The antibody Fv covered a patch of β-strands and adjoining loops on a bacterial PI-PLC Y-box domain-containing protein, a surface that mixed aromatic, aliphatic and charged side chains.

Target: MDFNKKLMFEYKNYKGEVSLRHVYPQGIRYGSTEWHPEEQWLLKAWDYAKGDYREFAMKDILEFM

Starting Fv: VH: QVQLVQSGAEVKKPGSSVKVSCKASGGSISKFIISWVRQAPGQGLEWMGWIFLKFNDTNYAQKFQGRVIITADESSNTAYMELNSLKSEDTAVYYCAKSTVVASDDGGLGLSLLLDIWGQGTMVTVSS VL: DIVLTQTPLSLPVSLGDQASISCRSSQSLLYKYSPTLLHWYLQKPGQSPKLLIYKASERASGVPDRFSGSGSGTDFTLKISRVEAEDLGVYFCSQQIFLTPGTFGAGTKLELK

Nothing here was measured; all structures and binding effects were predicted by computation. Binder residues carry H: or L: for the heavy or light chain, and target residues have no prefix. Numbering is sequential along each chain. Each candidate was made from, and compared with, the best design so far, called the parent sequence.

## Candidate 1

H:F52V shrank a CDR-H2 ring that lay against Trp46 and Tyr48, and H:G110A added a methyl where CDR-H3 grazed His22. The pair was predicted to be deleterious and was dropped. No reliable pose emerged, so lost aromatic packing was only a possible explanation.

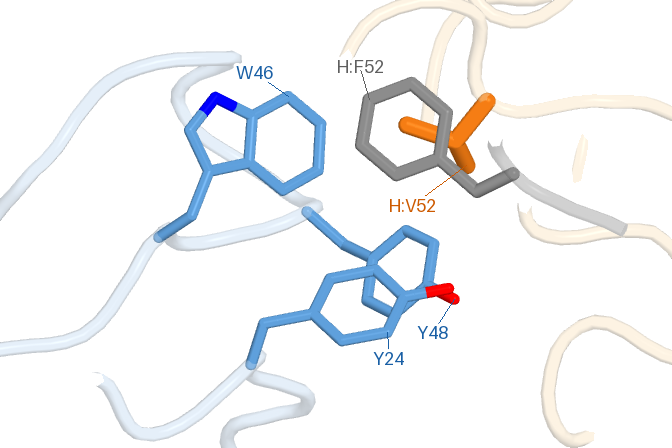
H:F52V beside target Tyr24, Trp46 and Tyr48, with the old side chain gray, the new one orange and the target blue. These views use one predicted model apiece and draw its polar contacts as dashes; the text counts only contacts that most of the models share.

## Candidate 2

H:F55H, H:L111F and L:L99I came together. H:Phe55 had contacted Tyr24, Gln26, Trp46 and Tyr53. Both leucines had touched His22 and Tyr48, with H:Leu111 also reaching Ala49 and L:Leu99 reaching Lys6. This candidate ranked far worse. It could not be placed confidently on the target, and no single replacement could be blamed.

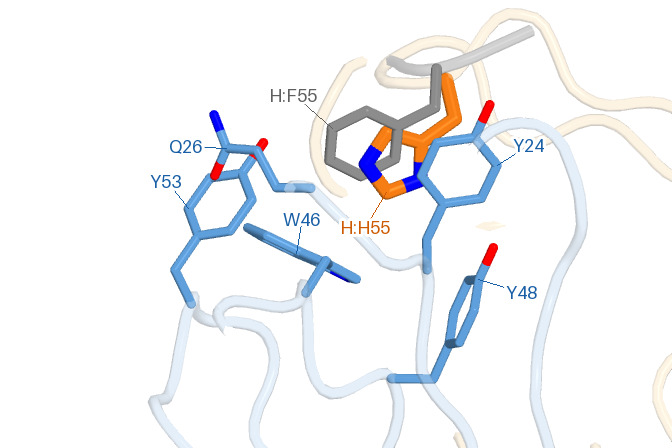
H:F55H with target Tyr24, Gln26, Trp46 and Tyr53.

## Candidate 3

H:N59D put a negative charge on a CDR-H2 residue that had no consistent target contact. It was predicted to be beneficial and entered the parent sequence. H:Asp59 and nearby H:Asp57 both gained salt bridges to Lys6, which also hydrogen-bonded to the H:Thr58 backbone. Pairing the lysine's positive charge probably outweighed the loss of a hydrogen bond between the H:Phe55 backbone and Tyr24.

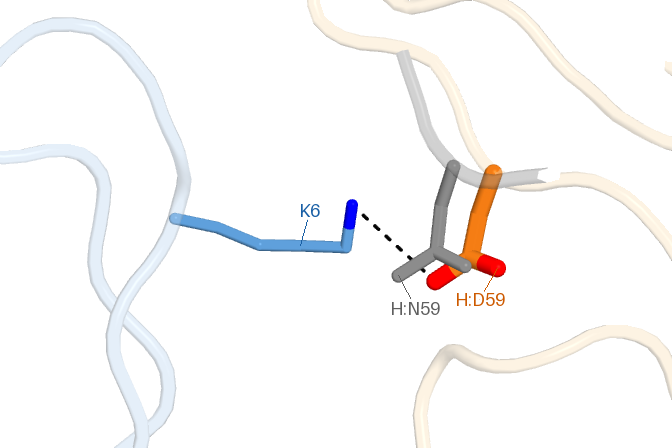
H:N59D with target Lys6.

## Candidate 4

H:V101Y and H:L109F enlarged CDR-H3 residues, while L:K32E reversed a CDR-L1 charge. H:Val101 had skimmed Tyr48 and Ala49, H:Leu109 had touched Arg21 and hydrogen-bonded through its backbone to His22, and L:Lys32 had formed a salt bridge with Glu10. The set was predicted to be severely damaging. Repulsion from Glu10 was plausible, but there was no dependable pose to check.

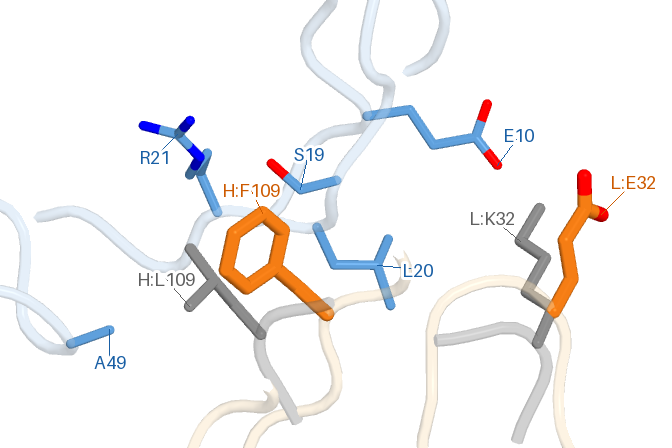
H:L109F and L:K32E with target Glu10, Ser19, Leu20 and Arg21.

## Candidate 5

H:G107I and H:G108H gave side chains to CDR-H3 glycines that had only brushed Ser19. The modelled interface improved, and both were carried forward. H:His108 made a backbone-to-backbone hydrogen bond with Leu20, H:Ile107 lightly touched Glu17, Val18 and Ser19, and L:Tyr31 reached Met65. The less flexible loop may have settled more readily along the target strand.

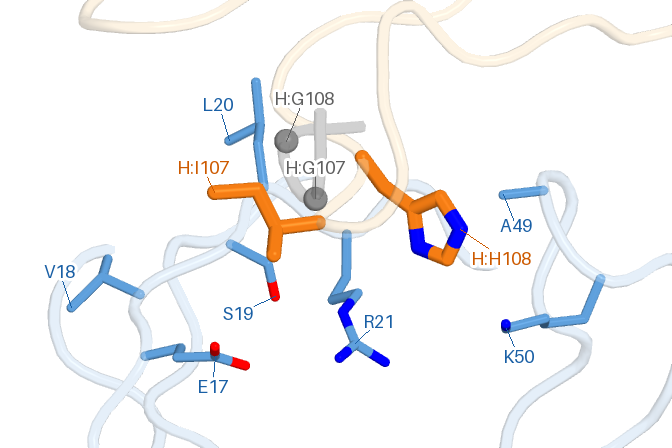
H:G107I and H:G108H with target Glu17 through Arg21.

## Candidate 6

H:W50Y, H:F52M and L:F98V changed aromatics that had rested, respectively, on Lys6, on Trp46 and Tyr48, and on Met8 and Leu20. The modelled interface deteriorated sharply. H:Tyr50 hydrogen-bonded to Lys6 and H:Met52 kept its partners, but L:Val98 no longer reached Leu20, and H:Ile33 lost Tyr48. Together, the smaller side chains probably covered the surface less well.

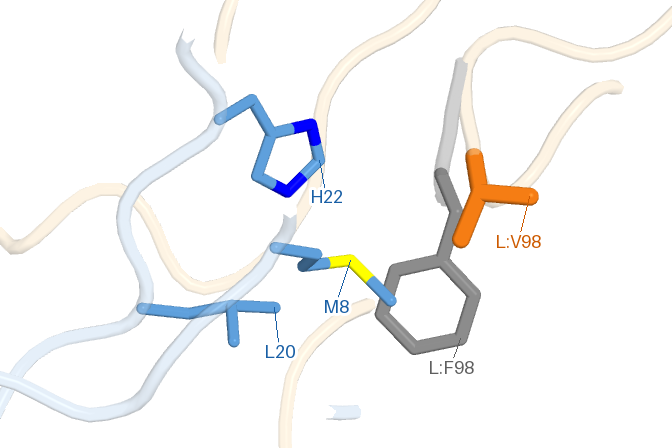
L:F98V with target Met8, Leu20 and His22.

## Candidate 7

H:F55L removed the ring touching Tyr24, Gln26, Trp46 and Tyr53, while H:L111F added one where leucine had met His22, Tyr48 and Ala49. The result ranked worse. H:Leu55 retained only Tyr24 and Trp46. H:Phe111 kept the leucine's partners, but H:His108 lost its bond to Leu20. Either shorter reach at position 55 or a shifted CDR-H3 could have been responsible.

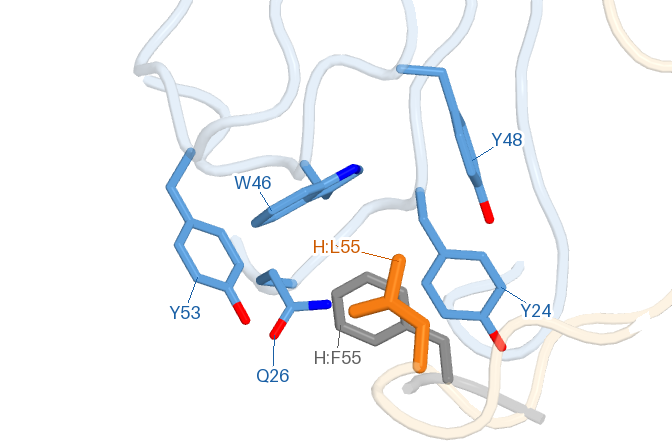
H:F55L with target Tyr24, Gln26, Trp46 and Tyr53.

## Candidate 8

H:F55M replaced the same ring, H:I107G restored glycine near Glu17 through Ser19, and H:L109S shortened a side chain lying on Ser19. The combination was predicted to be advantageous and became the parent sequence.

H:Met55 held Tyr24, Trp46 and Tyr53. H:Ser109 sat against Leu20 and hydrogen-bonded to that residue's backbone, while its own backbone bonded to His22. H:His108 traded its Leu20 bond for packing on Ser19 and Arg21. A small hydroxyl side chain likely suited the strand's exposed backbone, although the individual contributions were not separated.

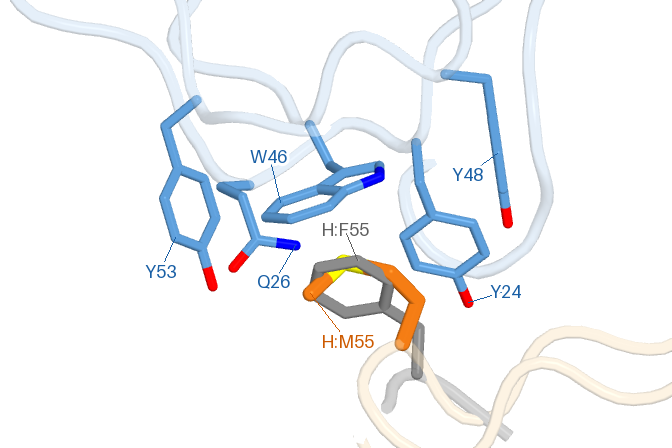
H:F55M with target Tyr24, Gln26, Trp46 and Tyr53.

## Candidate 9

H:F52L changed the ring on Trp46 and Tyr48, H:D106L a residue grazing Ser19, and L:Y33W a ring on Leu20. Together they were predicted to be strongly deleterious. H:Leu52 kept its partners, but H:Leu106 had no lasting contact, L:Trp33 hardly reached Leu20, and H:His108 lost Arg21. Poorer fit along the strand may have compounded the loss of the H:Phe52 ring.

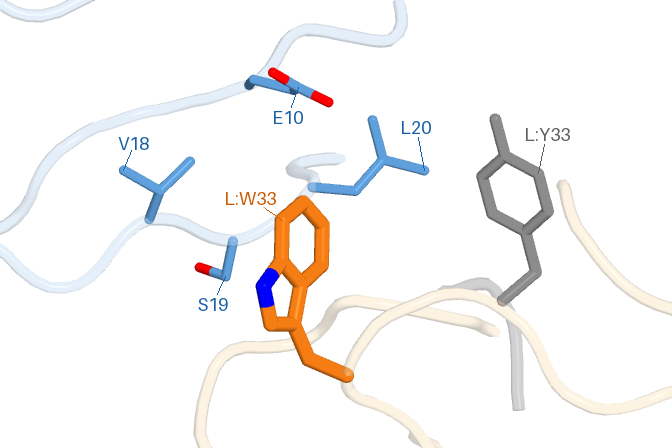
L:Y33W with target Glu10, Val18, Ser19 and Leu20, the old binder overlaid on the new pose.

## Candidate 10

H:L111I moved the branch point of a side chain contacting His22, Tyr48 and Ala49. It was predicted to be neutral, and the parent sequence kept leucine. Isoleucine held the same partners, although H:Lys54 lost Tyr53. Similar size and hydrophobicity apparently sufficed here.

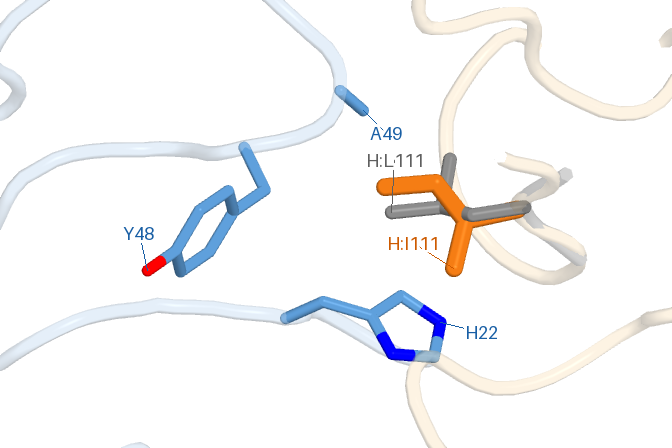
H:L111I with target His22, Tyr48 and Ala49.

## Candidate 11

H:F52I alone replaced the ring against Trp46 and Tyr48. It ranked far worse. H:Ile52 touched only Tyr48, H:Ile33 lost that tyrosine, and H:Lys54 and H:Met55 both lost Tyr53. The broad, flat ring probably seated the surrounding loops on the target's aromatics, consistent with the setbacks in candidates carrying valine, methionine or leucine here.

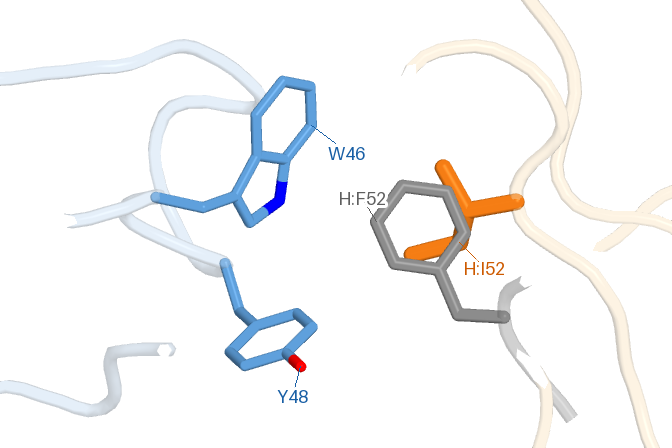
H:F52I with target Trp46 and Tyr48.

## Candidate 12

H:V101F enlarged a residue at the fringe of Tyr48 and Ala49, H:S109Y replaced the serine bonded to Leu20 and His22, and L:L99V shortened a side chain on Lys6 and Tyr48. The modelled interface deteriorated greatly. H:Phe101 packed against Tyr48, but H:Tyr109 lay on Ser19 without the serine's hydrogen bonds, and L:Val99 made only glancing contacts. Those losses likely outweighed the new packing.

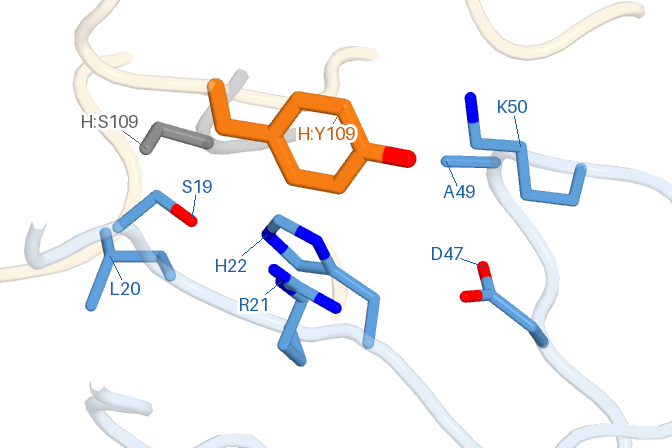
H:S109Y with target Ser19 through His22.

## Candidate 13

H:H108G removed a side chain on Ser19 and Arg21, H:S109V removed the hydroxyl bonded to Leu20, and L:K32S removed the charge paired with Glu10. They were predicted to be highly damaging. H:Gly108 and H:Val109 merely brushed Leu20 and His22, the salt bridge vanished, and L:Tyr33 lost Leu20. Both chains appeared to have lost polar anchors.

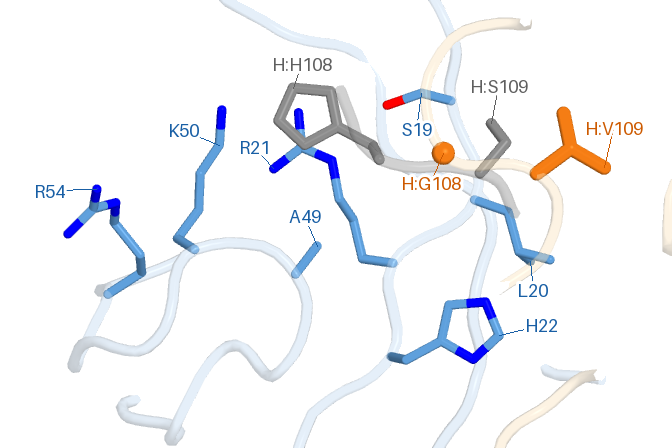
H:H108G and H:S109V with target Ser19 through His22.

## Candidate 14

H:T58A changed a marginal neighbour of Lys6, while H:H108G and H:S109R replaced the residues engaging Ser19 through His22. This candidate ranked far worse. H:Ala58 stayed marginal, H:Gly108 and H:Arg109 made backbone-to-backbone bonds with Arg21 and Leu20 respectively, and L:Phe98 lost His22. The new bonds seemingly could not replace the histidine's packing and the serine's fit.

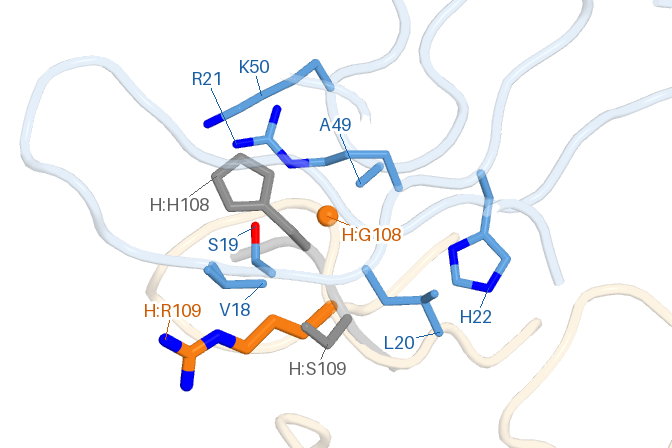
H:H108G and H:S109R with target Val18 through His22.

## Candidate 15

H:D57E lengthened an acid that had paired with Lys6, touched Tyr24 and hydrogen-bonded to Tyr48, and H:G110L added bulk beside His22. The pair was predicted to be strongly deleterious. H:Glu57 kept its other contacts but lost the salt bridge, H:Trp50 and H:Asp59 stopped packing on Lys6, and H:Leu110 only skimmed Leu20. The longer acid may have disturbed the lysine site, though losing glycine could also have strained CDR-H3.

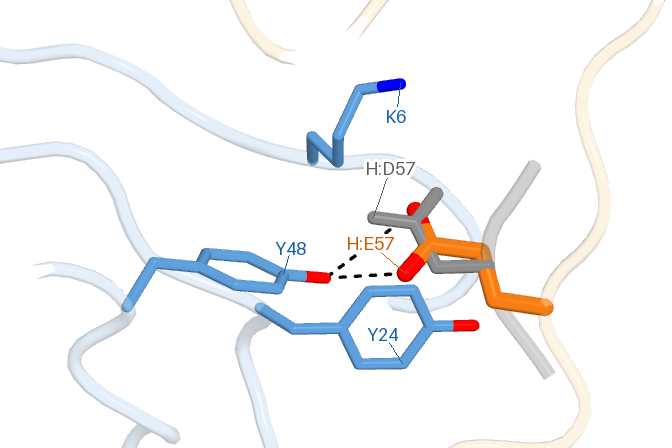
H:D57E with target Lys6, Tyr24 and Tyr48.

## Candidate 16

H:I33F placed a ring at the CDR-H1 position touching Tyr48. It was predicted to be tolerated, ranking about level with the parent sequence, and was not kept. H:Phe33 still met Tyr48, while H:Lys54 lost its packing on Tyr53 and H:Asp59 its packing on Lys6. The extra bulk seemed to bring no net gain.

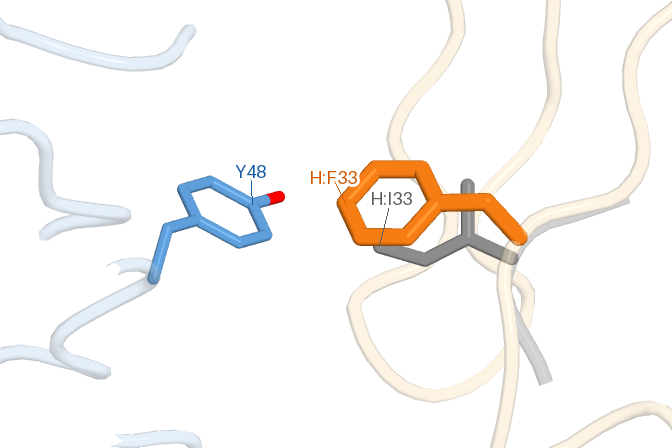
H:I33F with target Tyr48.

## The resulting design

Candidate 8 was the best overall and ranked far better than the start, with a confidently predicted interface. It carried H:F55M, H:N59D, H:G108H and H:L109S, with H:Gly107 restored.

Final Fv: VH: QVQLVQSGAEVKKPGSSVKVSCKASGGSISKFIISWVRQAPGQGLEWMGWIFLKMNDTDYAQKFQGRVIITADESSNTAYMELNSLKSEDTAVYYCAKSTVVASDDGHSGLSLLLDIWGQGTMVTVSS VL: DIVLTQTPLSLPVSLGDQASISCRSSQSLLYKYSPTLLHWYLQKPGQSPKLLIYKASERASGVPDRFSGSGSGTDFTLKISRVEAEDLGVYFCSQQIFLTPGTFGAGTKLELK

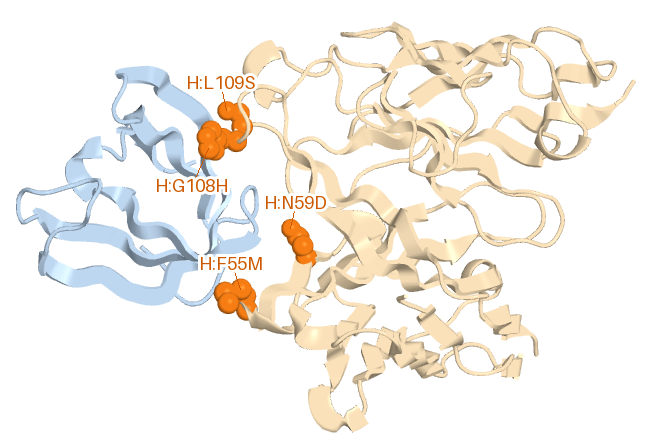
The final complex, with the target pale blue, the binder pale orange and side chains that differ from the start as orange spheres.

On the target's aromatic patch, the predictions favored phenylalanine at H:52 against Trp46 and Tyr48, and a long hydrophobic side chain at H:55 reaching from Tyr24 to Tyr53. Around Lys6 they favored aspartates at H:57 and H:59, beside H:Trp50. Along Ser19 through His22, histidine at H:108 with a small, hydrogen-bonding serine at H:109 fared best. The light chain supplied a positive charge for Glu10 through L:Lys32, and hydrophobic cover through L:Tyr33, L:Phe98 and L:Leu99.

The models tolerated isoleucine at H:111 and phenylalanine at H:33. They argued against aliphatic residues at H:52, larger residues at H:109 or H:110, a longer acid at H:57, smaller side chains at L:98 or L:99, and loss of the L:Lys32 charge. Among the gains and losses, only H:N59D and H:F52I were tested alone, so the remaining preferences were less certain.